# Designing an Antibody Fv Against a PqqD Family Protein

The target is a PqqD family protein from Bacillaceae: MAIKINKHIIFHEEKNESMLINFVDNYMIGLDQVSTLIWKELMKDRDEIEIINYLAEKYQEDKKLLYKDVKEFLNDLEQAGVIKK

The starting Fv, with VH and VL each numbered sequentially, is: VH: EVQLVESGGGLVKPGGSLKLSCAASGFTFSDYKMSWVRQTPEKRLEWVAMIGGEIGSTYYPDSVKGRFTISRDNAKNTLYLQMSSLRSEDTAMYYCARQNDTNAFDYWGQGTLVTVSS VL: DIQMTQSPASQSASLGESVTITCLASQTLGTSVAWYQQKPGKSPQLLIYATSNLADGVPSRFSGSGSGTKFSFKISSLQAEDFVSYYCQQTKIMPFTFGGGTKLEIK

Computed backbone of the complex, before any changes:
């Protein structure tokens, strides 16, 4: 599944806080530790499956549980205008 | 039985800060996205923040960005709203709301009143 | 932001009648519309989600329809407890915006 990032999104990481900023539509999204990792994988042009595999290995977690959570997060980003699926 | 109970509202001067809490029970809290929704004295409803469940990204409209911070403690089944730089237009009843899979708000708390007045 | 224009702002009706409330969206929503009831002094309650699905415990006299930009909410055979306020909401694109509300009053 190809995921396109809105070209107006800036990723900002400072100390232990991360955020996405749309500098045209002037909105912000806060990212927690896990969503920061997912975003960094999206910036590497990884797809949903590759992200789930990465997180499953990193956290020693069941891929089925991660699939639900990752899908929800990506849908939220789409509803916020950050990505297109 | 799903219950959401807000607390922490009160009277505050412009420029002040206030932290709201919402105690959740009767469901697996971490499975659900949660939002704060406010109702102005004119009875207009306005979504003001959302936080994800297990992946806790946060989302805000322009009207409150940079001033409000939503957070959750899944171990305590508690949702929070930290408000700062409060303005008179932030005066409202603040509701804690649970989202279903369609992002409709299927359960609401009773609300907590925030009044911003000099 | 998606504007939700709800009409009418108020409506009078008699017991047993039917009423229809309309929301117009400034952009296409597919079916991503919810409807809420709010009794005086109480928080809103979900009645309908995804345009036409009744929430648990909601009587069948409530219904919703529409697609795209035009959405309708109907109450058939009005009961005394139905004379309260109603709101639509779009749930497709953040910020999730609400209509201005409709107050239903008994004649």
């Amino acid at each position: 599944m190809a995921i396109k990032i809105n070209k107006h999104i800036i990723f900002h990481e400072e100390k232990n806080e991360s955020m996405l900023i749309n500098f045209v539509d002037n909105y912000m999204i806060g990212l927690d530790q896990v969503s920061t990792l997912i975003w960094k994988e999206l910036m590497k042009d990884r797809d949903e499956i590759e992200i789930i595999n990465y997180l499953a290995e990193k956290y020693q977690e069941d891929k089925k549980l991660l699939y639900k959570d990752v899908k929800e997060f990506l849908n939220d980003l789409e509803q916020a205008g950050v990505i297109k699926k | 039985e799903v219950q959401l109970v807000e607390s922490g509202g009160g009277l505050v001067k412009p420029g002040g800060s206030l932290k709201l809490s919402c105690a959740a029970s009767g469901f697996t809290f971490s499975d659900y996205k949660m939002s704060w929704v406010r109702q102005t004295p004119e009875k207009r409803l306005e979504w003001v923040a959302m936080i994800g469940g297990e992946i806790g990204s946060t989302y805000y409209p322009d009207s409150v960005k940079g001033r409000f911070t939503i957070s959750r403690d899944n171990a305590k089944n508690t949702l929070y709203l930290q408000m700062s730089s409060l303005r008179s237009e932030d005066t409202a009843m603040y509701y804690c709301a649970r989202q279903n899979d369609t992002n409709a708000f299927d359960y609401w708390g009773q609300g907590t009143l925030v009044t911003v007045s000099s | 932001d998606i504007q939700m224009t709800q009409s009418p702002a108020s409506q009078s009706a008699s017991l047993g009648e039917s009423v229809t409330i309309t929301c117009l969206a400034s952009q296409t929503l597919g079916t991503s519309v919810a409807w809420y009831q709010q009794k005086p002094g109480k928080s809103p309650q979900l009645l309908i989600y995804a345009t036409s699905n009744l929430a648990d415990g909601v009587p069948s006299r409530f219904s919703g329809s529409g697609s795209g930009t035009k959405f309708s909410f109907k109450i058939s055979s009005l009961q005394a407890e139905d004379f309260v306020s109603y709101y639509c909401q779009q749930t497709k694109i953040m910020p999730f915006t609400f209509g201005g509300g409709t107050k239903l009053e008994i004649k």

All structures and binding outcomes here are computed predictions, and none has been measured.

## 1. VH Y59V + VL F96M

Problem: VH Y59 in CDR-H2 rests against target I29, D76 and A80, while VL F96 in CDR-L3 touches target Q79. What happens when valine and methionine, respectively, replace these rings?

Solution: The variant is predicted to bind far worse than the starting design, which remains the running best. It cannot be placed reliably on the target, so its contacts are unknown. Lost aromatic surface is a plausible cause, but neither substitution can be blamed alone.

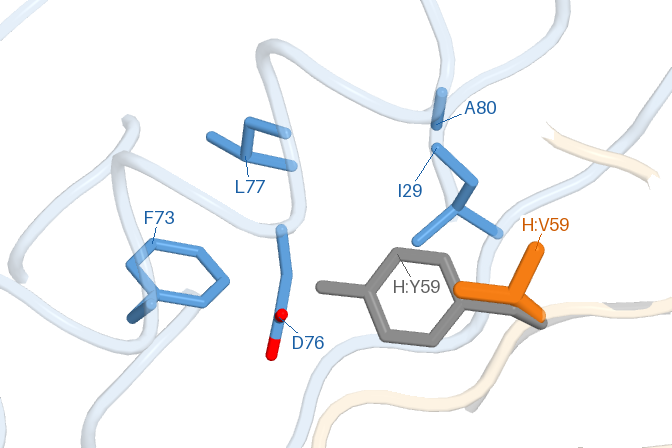
VH Y59V is overlaid on the earlier pose near target I29, D76 and A80, with the old side chain gray, the new one orange and target residues blue. Throughout, dashed lines are the polar contacts of just the one model drawn; the text goes by what most predictions agree on, which may be fewer bonds.

## 2. VH I55R

Problem: VH I55 in CDR-H2 sits among target V34, S35, D69, V70 and F73. How does a positively charged arginine fare here?

Solution: Arginine is expected to hurt badly and is dropped. No dependable binding arrangement emerges. Although target D69 offers an opposite charge, the valines and phenylalanine make a largely hydrophobic patch, where burying a charged group is probably costly.

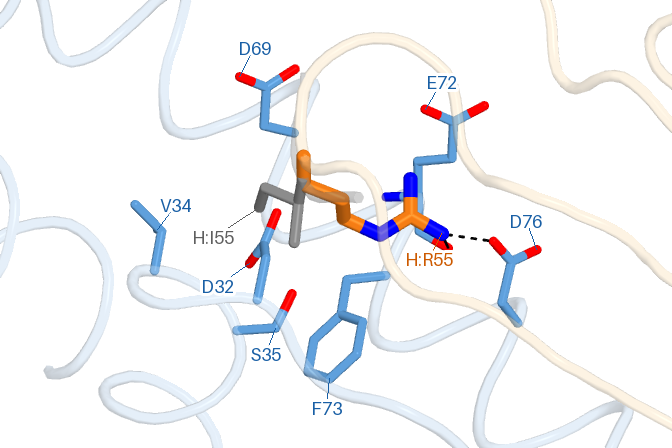
VH I55R is shown with target residues including V34, S35, D69 and F73.

## 3. VH I55Q

Problem: What if VH I55, beside the same target V34, V70 and F73, becomes an uncharged glutamine?

Solution: This variant is also expected to be a much weaker binder, and its position on the target is uncertain. Both a charged and a neutral polar replacement fare poorly, suggesting that the patch needs a nonpolar partner. Isoleucine stays.

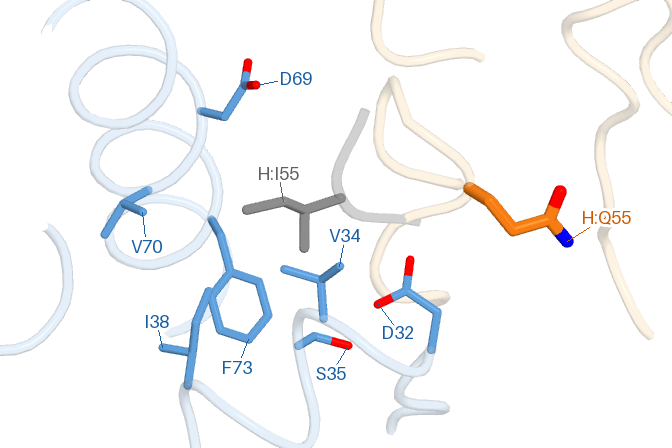
VH I55Q is superimposed on the earlier pose near target V34, S35, V70 and F73.

## 4. VH S57L

Problem: VH S57 in CDR-H2 lies against target F73. What does leucine do next to that aromatic ring?

Solution: Leucine is predicted to diminish binding sharply, leaving no trustworthy picture of the complex. Leucine and phenylalanine often pair well, so the likely obstacle is a lack of room. Serine is retained.

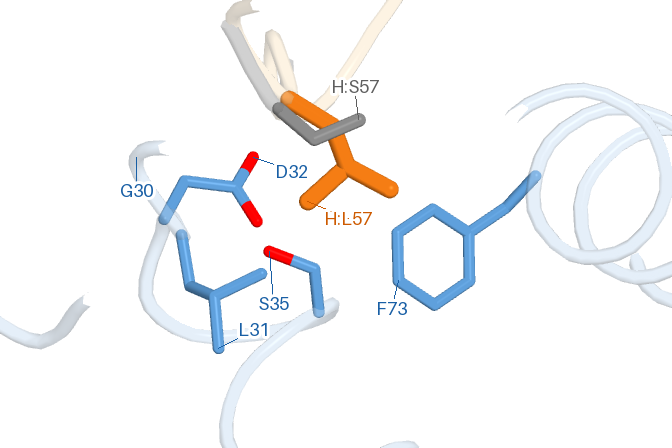
VH S57L is laid onto the earlier pose beside target G30, L31 and F73.

## 5. VH M50Y

Problem: VH M50 in CDR-H2 contacts target D76. How does the interface respond to tyrosine, with its ring and hydroxyl group?

Solution: The Fv is predicted to bind far worse, so methionine stays. The model gives no reliable contacts to inspect. A broad, rigid ring may not fit where a flexible side chain does.

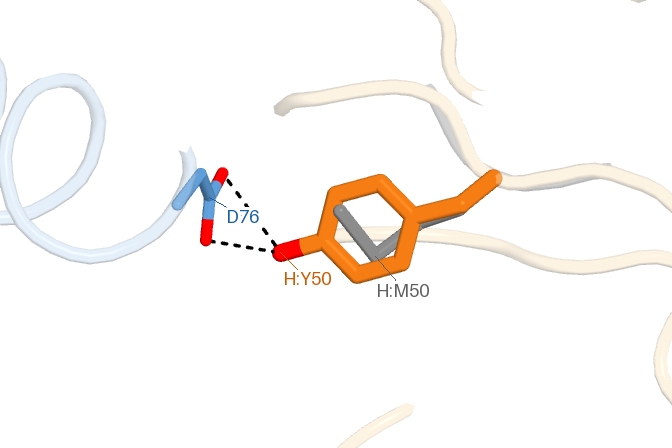
VH M50Y appears beside target D76.

## 6. VH M50R + VH N103T

Problem: VH M50 touches target D76, and VH N103 in CDR-H3 hydrogen-bonds to target Q79. What follows from placing arginine at the first position and threonine at the second?

Solution: The pair is expected to hurt greatly and is set aside. VH R50 forms a salt bridge with target D76 and a hydrogen bond to target Q79, but VH T103 only grazes target N75 and Q79, and the Fv shifts on the target. Extra bulk at VH 50, the lost asparagine bond, or both may outweigh the attractive new contacts.

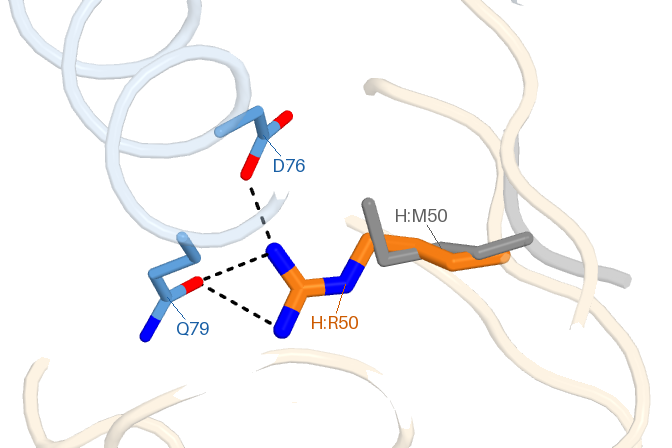
VH M50R is drawn with target D76 and Q79.

## 7. VL P95I

Problem: VL P95 in CDR-L3 makes no consistent contact with the target. Does exchanging it for isoleucine matter?

Solution: The substitution is predicted to boost binding greatly, and this variant becomes the running best. VL I95 now lies against target Y27. Its branched hydrocarbon probably covers aromatic surface that proline leaves unused, and removing proline's backbone constraint may also let the loop settle differently.

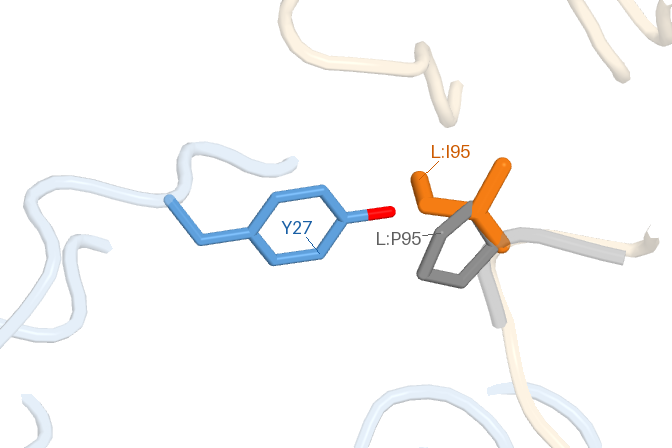
VL P95I is shown next to target Y27.

## 8. VL I93L

Problem: In the same loop, VL I93 only brushes target Q79. What comes of moving its branch point by substituting leucine?

Solution: Predicted binding is about the same as for the running best, and the substitution is not kept. VL L93 makes fuller contact with target Q79, but extra hydrocarbon against a polar glutamine seems to be worth little.

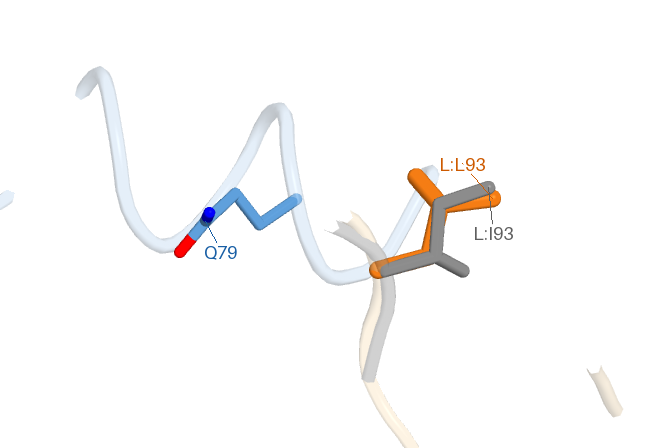
VL I93L appears alongside target Q79.

## 9. VH E54K

Problem: VH E54 in CDR-H2 touches target D69. What is the effect of reversing its charge with lysine?

Solution: The variant is predicted to bind better, so VH E54K joins VL P95I in the running best. Lysine still touches target D69, and VL F96 regains contact with target Q79. No salt bridge appears at VH 54, so the likely benefit is relief of repulsion between two acids, along with a looser attraction to this acidic surface.

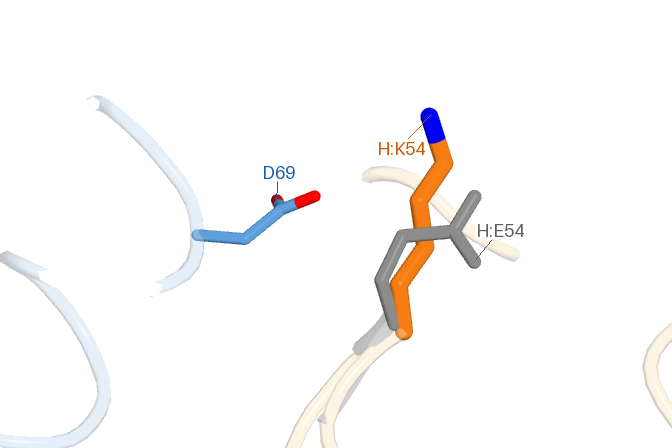
VH E54K is pictured with target D69.

## 10. VH G56K + VL M94I

Problem: VH G56 in CDR-H2 hydrogen-bonds through its backbone to target D32. VL M94 in CDR-L3 contacts target D76, Q79 and A80 and shares a backbone hydrogen bond with that glutamine. How do lysine at VH 56 and isoleucine at VL 94 fare together?

Solution: This variant is expected to be a stronger binder, and both substitutions enter the running best. VH K56 keeps the backbone bond and now also leans against target D32, while VL I94 preserves methionine's contacts. Elsewhere, VH M50 loses touch with target D76, as does VL F96 with target Q79. A positive charge near an aspartate may help, as may a less flexible side chain at VL 94, but their contributions cannot be separated.

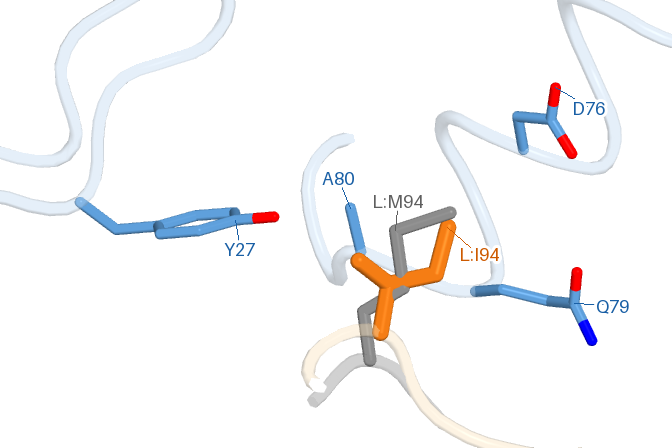
VL M94I is shown among target Y27, D76, Q79 and A80.

## 11. VL K92M

Problem: VL K92 in CDR-L3 makes a backbone hydrogen bond to target Q79. What happens when neutral methionine takes its place?

Solution: Binding is predicted to be essentially unchanged, and lysine stays. The hydrogen bond persists. Because it comes from the main chain, the side chain's charge probably matters little.

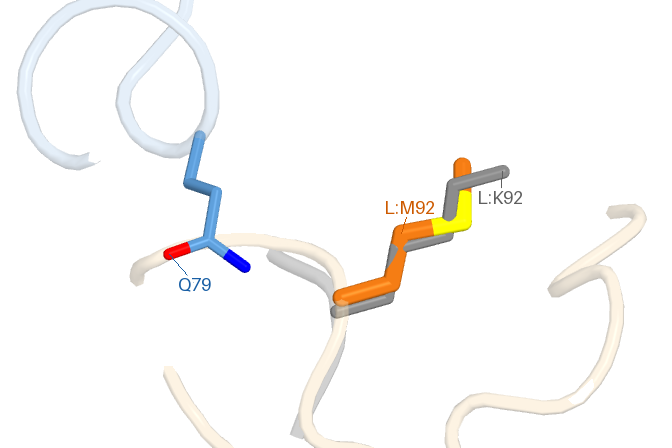
VL K92M is drawn near target Q79.

## 12. VH K33L

Problem: VH K33 in CDR-H1 contacts target E72 and forms a salt bridge with target D76. What does replacing this lysine with leucine do?

Solution: Leucine is predicted to diminish binding severely and is rejected. The variant has no convincing placement on the target. Leucine cannot form a salt bridge, so the result suggests that a positive charge facing these two acids is an important anchor.

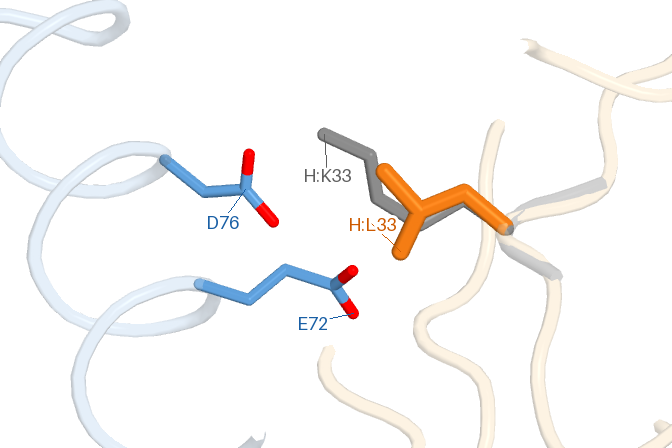
VH K33L is overlaid on the earlier pose by target E72 and D76.

## 13. VL I93V

Problem: VL I93 still makes only glancing contact with target Q79. How does the shorter valine compare?

Solution: Valine is expected neither to help nor to hurt appreciably, so the running best stands. It too just skims target Q79. With leucine and valine both tolerated, this position seems peripheral.

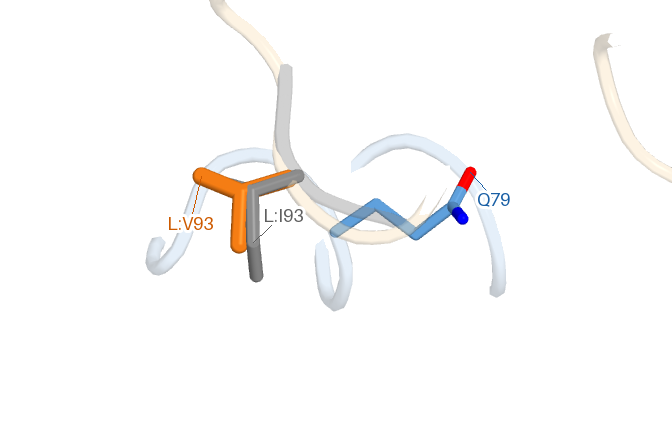
VL I93V is displayed beside target Q79.

## 14. VH S57Q

Problem: VH S57 remains against target F73. What if it becomes glutamine, which is also polar but longer?

Solution: The variant is predicted to bind far worse and is discarded. VH Q57 keeps the contact with target F73 and adds a hydrogen bond to target D76, but VH Y59 loses its contact with that aspartate. Since leucine is also costly here, size rather than polarity is the likely problem.

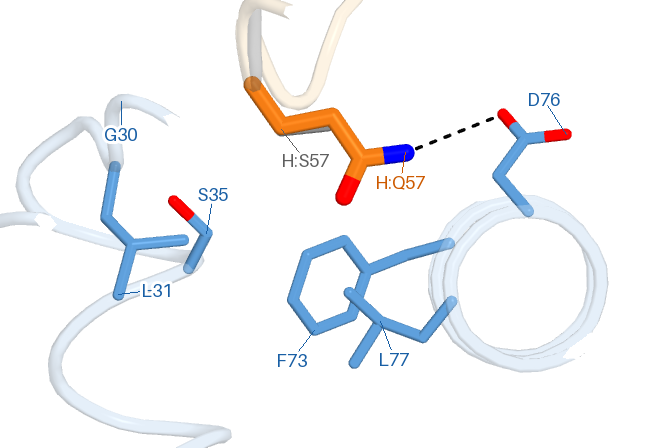
VH S57Q is shown with target residues including L31, F73, D76 and L77.

## 15. VH Y59L

Problem: VH Y59 spans target I29, on a strand, and target D76 and A80, on a helix. How does leucine serve in its place?

Solution: The variant is expected to be a weaker binder, so tyrosine stays. VH L59 reaches only target I29. Nearby, VH Y60 gains contact and a backbone hydrogen bond with target M28, and VH D62 meets target N26. These additions apparently do not make up for the ring's reach to the helix.

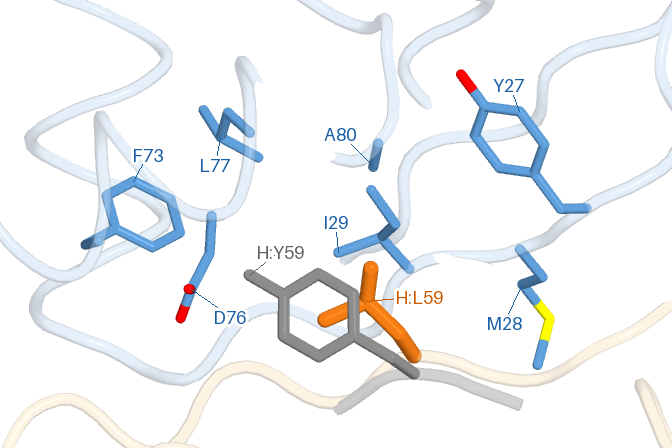
VH Y59L is drawn with target residues including M28, I29, D76 and A80.

## What the predictions favor

The best design overall carries VH E54K + VH G56K + VL M94I + VL P95I. Its interface is modelled with confidence, and it is predicted to bind far better than the starting design.

Its sequence is: VH: EVQLVESGGGLVKPGGSLKLSCAASGFTFSDYKMSWVRQTPEKRLEWVAMIGGKIKSTYYPDSVKGRFTISRDNAKNTLYLQMSSLRSEDTAMYYCARQNDTNAFDYWGQGTLVTVSS VL: DIQMTQSPASQSASLGESVTITCLASQTLGTSVAWYQQKPGKSPQLLIYATSNLADGVPSRFSGSGSGTKFSFKISSLQAEDFVSYYCQQTKIIIFTFGGGTKLEIK

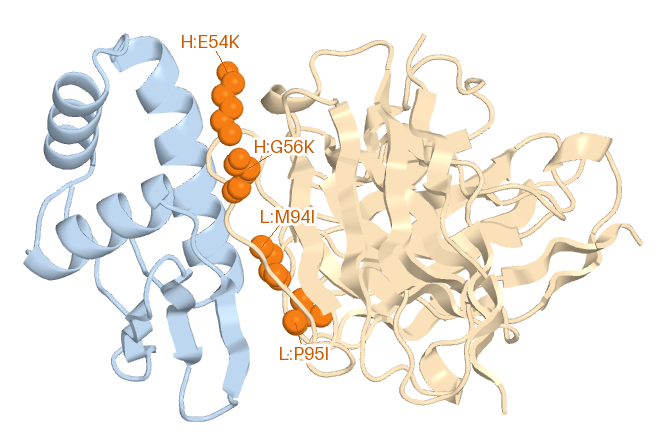
The final complex shows the target in pale blue and the Fv in pale orange, with side chains that differ from the start as orange spheres.

The predictions favor an interface carried largely by CDR-H2 and CDR-L3. In CDR-H2, they call for nonpolar isoleucine at VH 55 against target V34, V70 and F73, a small residue at VH 57, and tyrosine at VH 59 to bridge strand and helix. In CDR-L3, they favor a branched hydrophobic side chain at VL 95 against target Y27, with isoleucine also accommodated at VL 94. VL 92 and VL 93 tolerate the substitutions tried.

The target's acidic surface favors positive charge, with lysine at VH 33 for target E72 and D76 and at VH 54 for target D69. Lysine at VH 56, near target D32, fits the pattern, though it is tested only in a pair. Modelled hydrogen bonds complete the interface, linking VH T58 to target G30, VH K65 to target N26, and both VH N103 and the CDR-L3 backbone to target Q79.

The predictions argue against polar residues at VH 55, bulkier ones at VH 50 or VH 57, removing the ring at VH 59, and neutralizing VH 33. A new hydrogen bond or salt bridge is not necessarily a gain when existing contacts are displaced.